# Mutating an antibody Fv against a gammaproteobacterial cation transporter

The binder covers a surface made of a charged helix face, an adjoining loop and a partly hydrophobic patch of β-strands. This surface belongs to a cation transporter from Gammaproteobacteria, of which the sequence below may be a single domain.

Target: MTEITVNGMTCTSCATHVKDALEKIPGVNAAVVSYPESRAQVMADTAVSHNQLLAAIAALGYQGSIRVGEFKDEPKIRDALECAGVHIALIGSGG

Starting Fv: VH: QVQLVQSGAEVKKPGASVKVSCKASGYNIANHKIHWVRQAPGQGLEWIGEFVAFFDYTNYNEKFKSKATMTVDTSTNTAYMELSSLRSEDTAVYYCASGMRGLDGQLKYYWGQGTLVTVSS VL: DIQMTQSPSSLSASVGDRVTITCSASSSVDDVYWYQQKPGKAPKLLIYDTSNLASGVPSRFSGSGSGTDYTFTISSLQPEDIATYYCQQDSDYPWTFGQGTKVEIK

Computed backbone of the complex, before any changes:
């Protein structure tokens, strides 16, 4: 699992466009994009490069940066009950 | 081989609830998007919503937000959809579906065989 | 919601005929998907991303279009192609499908 900061989105519709672009990349299984959190979470095959993800975001006119190794010590999936139903993967099961 | 196998047909009275299952094999359901779609007899297809268990992400068609509840049991690799307060117009075949885009860019969609839910007084 | 309108609602053609089905979106979409559904069966994906043939689907099936206007074609109708065909968009939520086109053999 890869987590990306996405700057430049101004609404939920922008987040849907980013999600659609990411999910059309060969080897991407699922993407969840949050406009309020300026964040994309991507589940993909290990063969999918970070540059492919960033290029798709840039093509829409947004600015992406990879959050390598940065999962905050926030509640993982198990503690997401306090968030508005949004869960963040622990180390992105990307194994 | 990827396969989605759904639970059998159900007959319910108005006001009851039903829970339809969709057991996946050949892949880990938790890491992929699952869709639910219904088709009333002789009618077209209606999208109910999508779910990604790993992200605990749901997105419901507004029409079904108070009707349907989607869940996944990752230990049994099974998706569920519960329909509440059933009415006769909820009579339909309910399908689960999952799409996969491979490294070659090919999109494959796998559909369950469908579960007929009949609501009659 | 983006409404998808298919034309025609039904058609009858001879084996070997070219069959064309159109799908019109109420607002611009990025891509359209085409499904085949036979009685009592789940839908089967034929065309994804507007023009790409799904794995194992015969080459007589094709798709094209952009914006609001999309076309699905069977170049030479075969007896096993008797089915209802649906277009679908996923560019905006909720997903929406066309009302379907029933294809029969004369």

Structures and mutation outcomes alike are inferred from computed predictions, not measured. Binder residues carry H: for the heavy chain or L: for the light chain, and target residues have no prefix. Numbering is sequential along each chain rather than following an antibody scheme.

In the starting design, CDR-H2 lies over the strand residues Met1, Val32 and Met43, and CDR-H3 follows the target backbone around Gly27. The light chain faces the helix from Thr16 to Lys24, where H:Lys33 also reaches Glu23.

## H:F55L and L:W95Y

The H:F55L, L:W95Y mutant is predicted to bind more strongly than the starting design. In CDR-H2, H:Leu55 keeps the phenylalanine's contacts with Met1, Val32, Gln41 and Met43 but gives up Ala30 and Val42. In CDR-L3, L:Trp95 has no stable partner, whereas L:Tyr95 hydrogen-bonds to Lys19, a role suited to its hydroxyl.

Lys19 also gains a backbone hydrogen bond from L:Asp90, loses its bond to L:Tyr93 and no longer sits near the like charge of H:Lys33. This mutant alone cannot apportion the gain, and both mutations enter the running best.

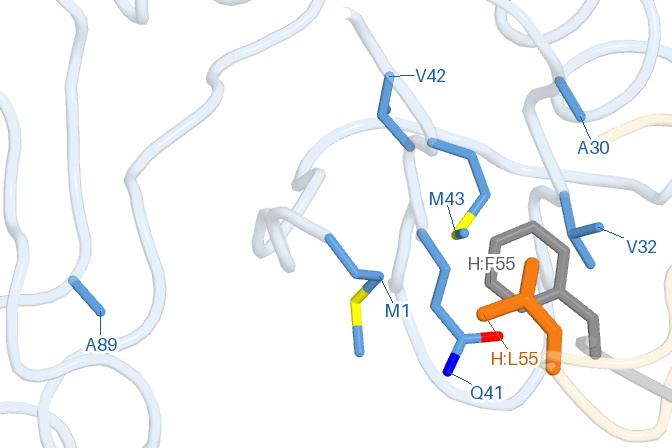
H:F55L, with the old side chain gray, the new one orange and target residues including Met1, Val32, Gln41 and Met43 blue. Throughout, dashed lines are the polar contacts of just the one model drawn; some don't hold up in repeat predictions, and the text doesn't count them.

## L:D90S

Following L:D90S, the target is predicted to be bound better than by the running best. In CDR-L3, L:Asp90 holds a negative charge close to Asp20 and Glu23. Serine removes that charge and keeps the backbone hydrogen bond to Lys19, so relief of repulsion is the likely benefit. The mutation is carried forward.

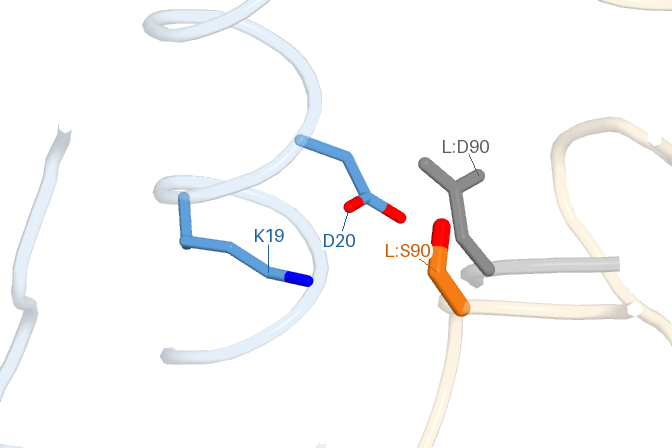
L:D90S beside Lys19 and Asp20.

## H:G102F and H:G105F

With H:G102F and H:G105F, binding is expected to decrease sharply relative to the running best. In CDR-H3, H:Gly102 makes a backbone hydrogen bond with Gly27, and H:Gly105 grazes Pro26. The mutant cannot be placed reliably, so its contacts are unknown. Glycine permits tight turns and close approaches that phenylalanine may obstruct at either position. Both glycines stay.

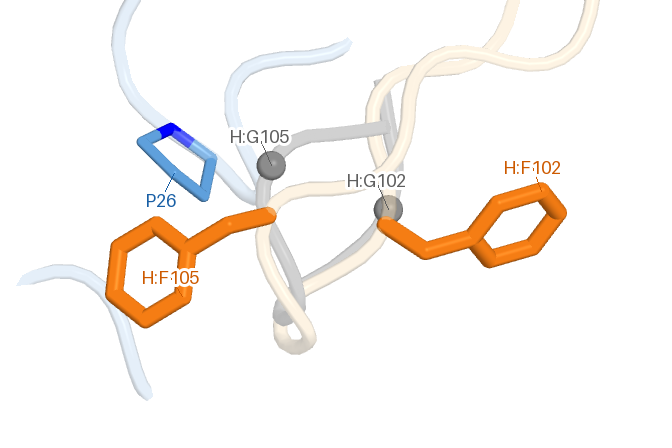
H:G102F and H:G105F with Pro26.

## H:R101L and L:S91G

Once H:R101L and L:S91G are made, the modelled interaction is severely undermined. H:Arg101 in CDR-H3 hydrogen-bonds to the Glu23 backbone, rests against Lys24 and pairs its own backbone with Gly27. L:Ser91 in CDR-L3 only brushes the helix.

No dependable binding mode emerges for the mutant. Losing arginine's long, hydrogen-bonding side chain seems the likelier cause, though glycine could also loosen CDR-L3. Neither mutation is kept.

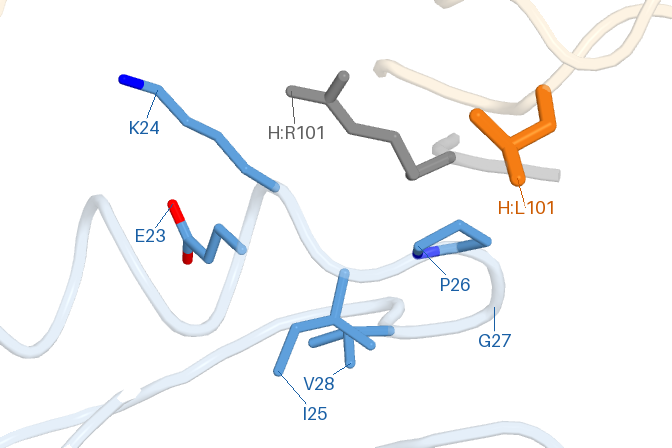
H:R101L, laid onto the earlier design's pose, with the target stretch from Glu23 to Val28.

## L:Y93P

L:Y93P gives a binder predicted to be about as tight as the running best. L:Tyr93 in CDR-L3 lightly touches Thr16 and Lys19, while proline makes no persistent contact. Nearby, L:Ser91 gains hydrogen bonds to Lys19 and Asp20. The ring appears dispensable here, or else those bonds offset its loss. The running best is unchanged.

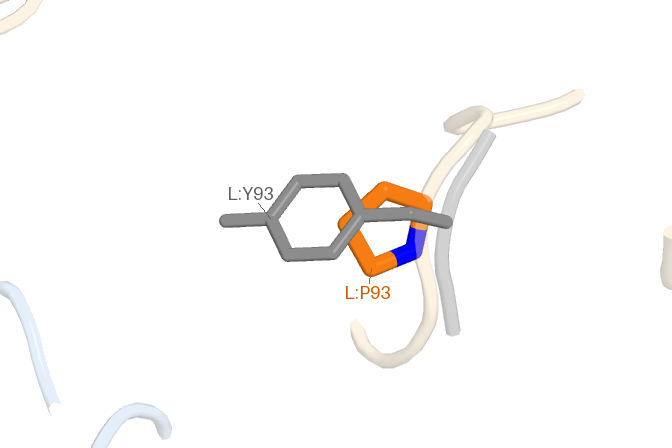
L:Y93P, with the old binder laid onto the new pose and no target residue close enough to draw.

## L:D31Y

The L:D31Y mutant is predicted to bind less strongly than the running best. L:Asp31 in CDR-L1 forms a salt bridge with Lys24, which tyrosine exchanges for packing against Asp20 and Lys24. On this charged helix, a complementary charge seems worth more than an aromatic surface. The aspartate stays.

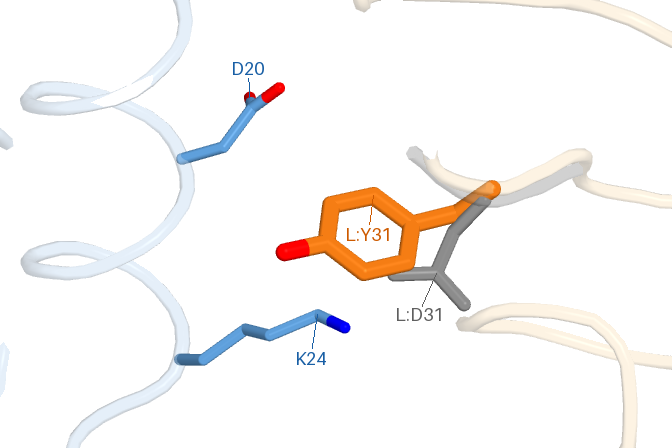
L:D31Y beside Asp20 and Lys24.

## L:S91R

Following L:S91R, the target is expected to be bound about as well as by the running best. Where serine skims the helix, arginine reaches from CDR-L3 to hydrogen-bond with Ser13 and His17 and lie against the histidine. Its neighbours L:Ser90 and L:Asp92 gain hydrogen bonds too. The cost of ordering and desolvating a flexible, charged side chain may cancel these gains. The mutation is not adopted.

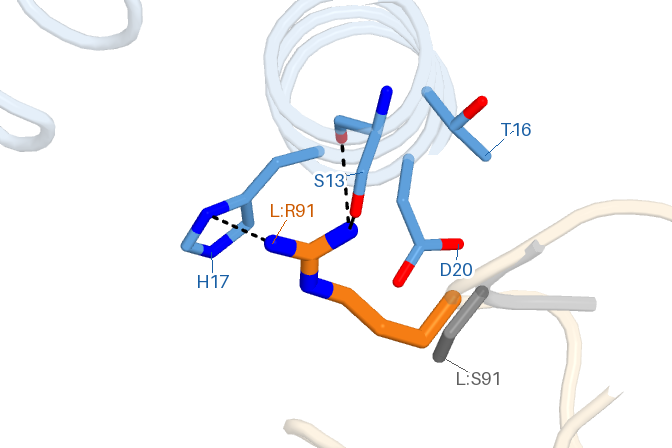
L:S91R with Ser13, Thr16, His17 and Asp20.

## H:L55F

With the reversion H:L55F, binding is expected to decrease relative to the running best. Phenylalanine touches Met1, Val32, Gln41 and Met43, as leucine does, and adds Val42. This mutant isolates the CDR-H2 position and supports leucine on its own merits. The contacts do not explain why, although leucine may fit the strand surface with less strain. H:Leu55 remains.

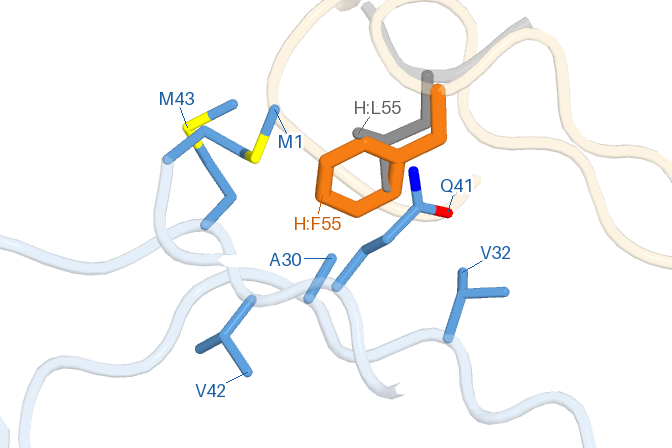
H:L55F against Met1, Val32, Gln41, Val42 and Met43.

## L:D92E

Once L:D92E is made, the predicted interaction is roughly preserved. L:Asp92 in CDR-L3 scarcely reaches Ser13 and Thr16, whereas the longer glutamate hydrogen-bonds to Ser13. Elsewhere, H:Leu55 loses contact with Met1. As with L:S91R, reaching Ser13 brings no clear net benefit, and the running best stands.

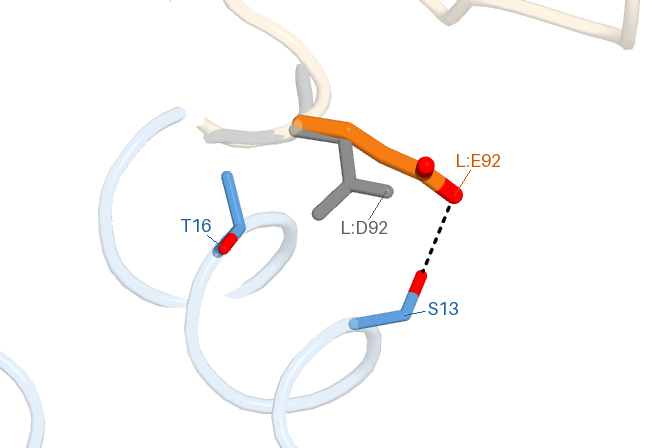
L:D92E near Ser13 and Thr16.

## H:K33A

The mutation under evaluation is H:K33A, and the result is a far looser predicted binder than the running best. H:Lys33 in CDR-H1 forms a salt bridge with Glu23 and hydrogen-bonds to the Ala31 backbone, engaging both helix and strand. Alanine can do neither and only grazes Asn29 and Ala30.

Lys19 also loses its bonds to L:Ser90 and L:Tyr95, and its new salt bridge with H:Glu50 evidently does not compensate. H:Lys33 looks like an anchor and is retained.

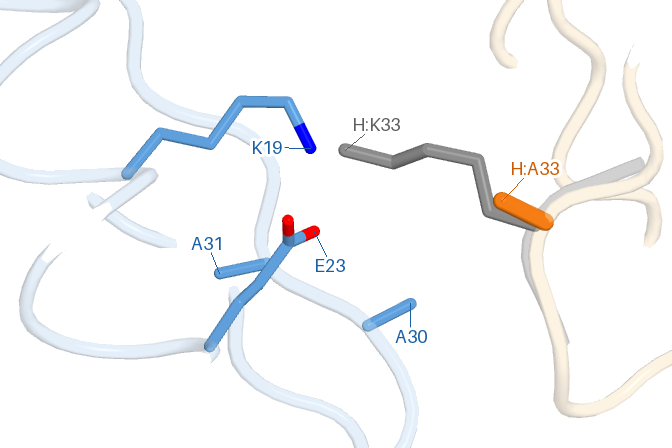
H:K33A with Lys19, Glu23, Ala30 and Ala31.

## H:L55I and H:L103F

The H:L55I, H:L103F mutant is expected to bind less strongly than the running best. H:Ile55 has the same partners as leucine. In CDR-H3, H:Phe103 keeps Gly27, Asp45 and Ala47 and adds Pro26 and Val48. However, H:Asn31 and H:Phe54 both lose Met43. Either the β-branched isoleucine or the larger ring might disturb how the heavy chain sits on the strands. Both leucines stay.

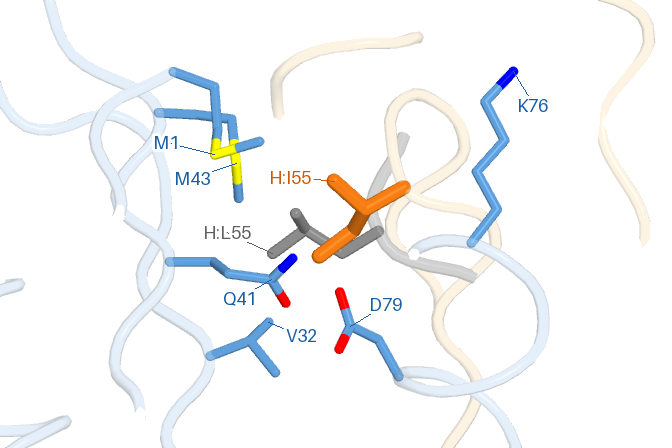
H:L55I with target residues including Met1, Val32, Gln41 and Met43.

## H:R101G and H:L103V

Following H:R101G and H:L103V, the target is predicted to be bound far worse than by the running best. H:Gly101 loses arginine's hold on Glu23 and Lys24 and merely brushes Gly27. The shorter H:Val103 loses leucine's contacts with Gly27, Asp45 and Ala47. Between them, the backbone bond from H:Gly102 to Gly27 also disappears. CDR-H3 appears to release much of its grip, with each mutation's share unresolved. Both are dropped.

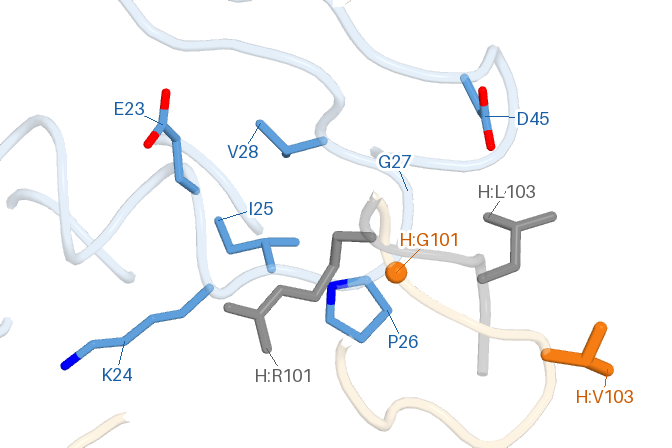
H:R101G and H:L103V with Glu23 through Val28 and Asp45.

## H:M100Y

With H:M100Y, binding is expected to increase relative to the running best. H:Met100 in CDR-H3 has no lasting target contact, while tyrosine lies against Asn29. Next door, H:Arg101 gains contact with Ile25 and a backbone hydrogen bond with Val28, although H:Leu103 loses Ala47. The rigid ring may both cover more surface and help seat the loop. The mutant becomes the running best.

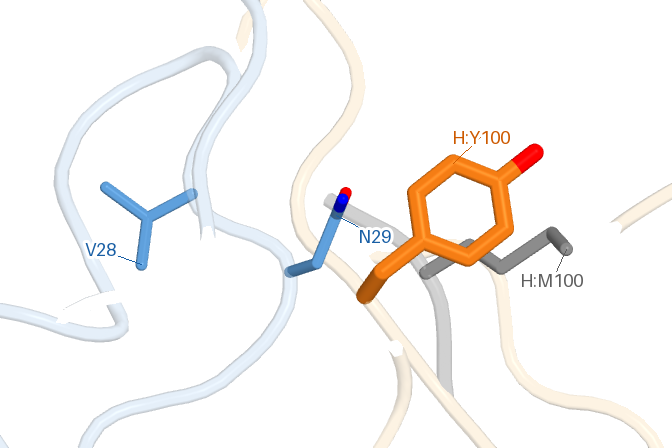
H:M100Y beside Val28 and Asn29.

## H:H32D and H:R101Y

Once H:H32D and H:R101Y are made, the computed interaction is greatly weakened. H:His32 in CDR-H1 contacts and hydrogen-bonds to Asn29, while H:Arg101 engages the stretch from Glu23 to Val28. The mutant's placement is too uncertain to read contacts from. Tyrosine may be unable to mimic arginine's bonding, but the new aspartate could also be responsible. Neither mutation is carried forward.

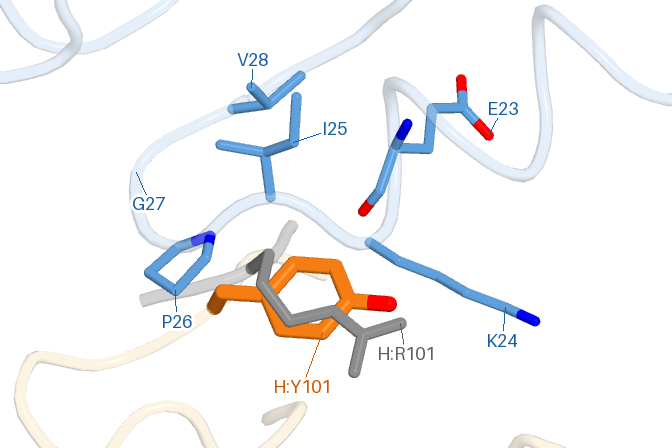
H:R101Y, laid onto the earlier design's pose, alongside Glu23 through Val28.

## L:D49W and L:S90P

L:D49W and L:S90P together give a binder predicted to be tighter than the running best. In CDR-L2, tryptophan contacts Lys24 as aspartate does, but offers a broad ring to the lysine's aliphatic stem and charged tip. L:Pro90 only grazes Lys19 and Asp20, and the backbone hydrogen bond to Lys19 passes to L:Ser91.

CDR-H3 adjusts as well. H:Arg101 now bonds to the Lys24 backbone but loses Ile25 and Val28, H:Gly102 loses its bond to Gly27, and H:Leu103 regains Ala47. Better cover of Lys24 or a stiffer CDR-L3 could explain the gain. Both mutations join the running best.

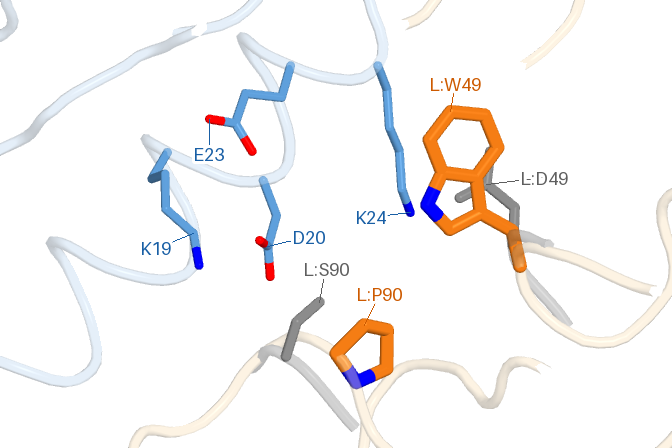
L:S90P and L:D49W with Lys19, Asp20, Glu23 and Lys24.

## H:R101V and L:W49E

The H:R101V, L:W49E mutant is predicted to bind much less strongly than the running best. H:Arg101 and L:Trp49 both meet Lys24, but the mutant is modelled in a different pose, with H:Val101 against Arg39 and L:Glu49 against Lys72. The shift suggests that the original site holds poorly once both large side chains are gone. Neither mutation is kept.

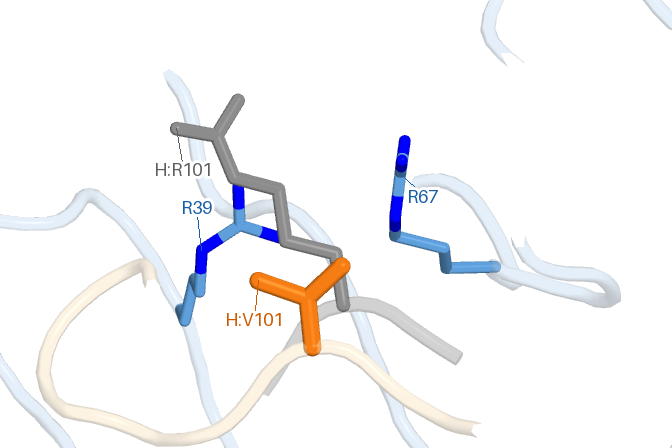
H:R101V, with the old binder laid onto the new pose, near Arg39 and Arg67.

## The overall best design

Final Fv: VH: QVQLVQSGAEVKKPGASVKVSCKASGYNIANHKIHWVRQAPGQGLEWIGEFVAFLDYTNYNEKFKSKATMTVDTSTNTAYMELSSLRSEDTAVYYCASGYRGLDGQLKYYWGQGTLVTVSS VL: DIQMTQSPSSLSASVGDRVTITCSASSSVDDVYWYQQKPGKAPKLLIYWTSNLASGVPSRFSGSGSGTDYTFTISSLQPEDIATYYCQQPSDYPYTFGQGTKVEIK

This design carries H:F55L, H:M100Y, L:D49W, L:D90P (by way of serine) and L:W95Y. It is predicted to bind far better than the start, and its interface is modelled with confidence.

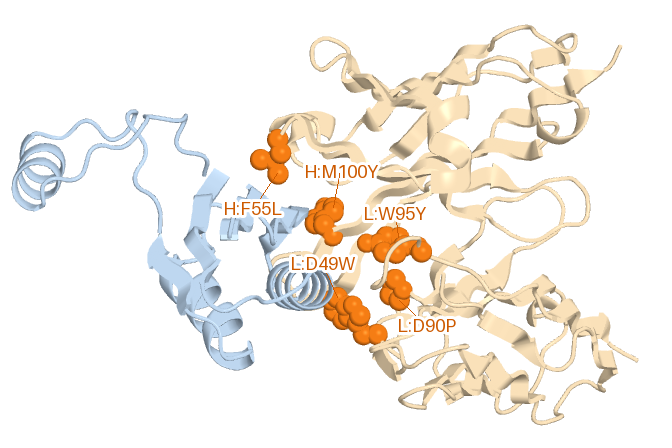
The whole final complex, with the target pale blue, the binder pale orange and side chains that differ from the start as orange spheres.

## What this target wants from a binder

On the helix, the predictions favor matched charges: H:Lys33 for Glu23 and L:Asp31 for Lys24. They prefer an uncharged residue at L:90, near Asp20 and Glu23. A hydrogen-bonding L:Tyr95 at Lys19 and an aromatic L:Trp49 at Lys24 both belong to favored mutants, though neither is tested alone.

On the strands, the predictions favor leucine over phenylalanine at H:55, and tyrosine over methionine at H:100, against Asn29. Around Pro26 and Gly27, they favor keeping H:Arg101, H:Leu103 and the glycines at H:102 and H:105. Every mutant lacking that arginine fares far worse, although each carries a second mutation.

The changes to avoid are breaking the salt bridges, crowding the CDR-H3 glycines and stripping that loop of its contacting side chains. The single mutations at L:91 to L:93 leave predicted binding about level even when they add hydrogen bonds, so extra contacts alone are a poor guide on this surface.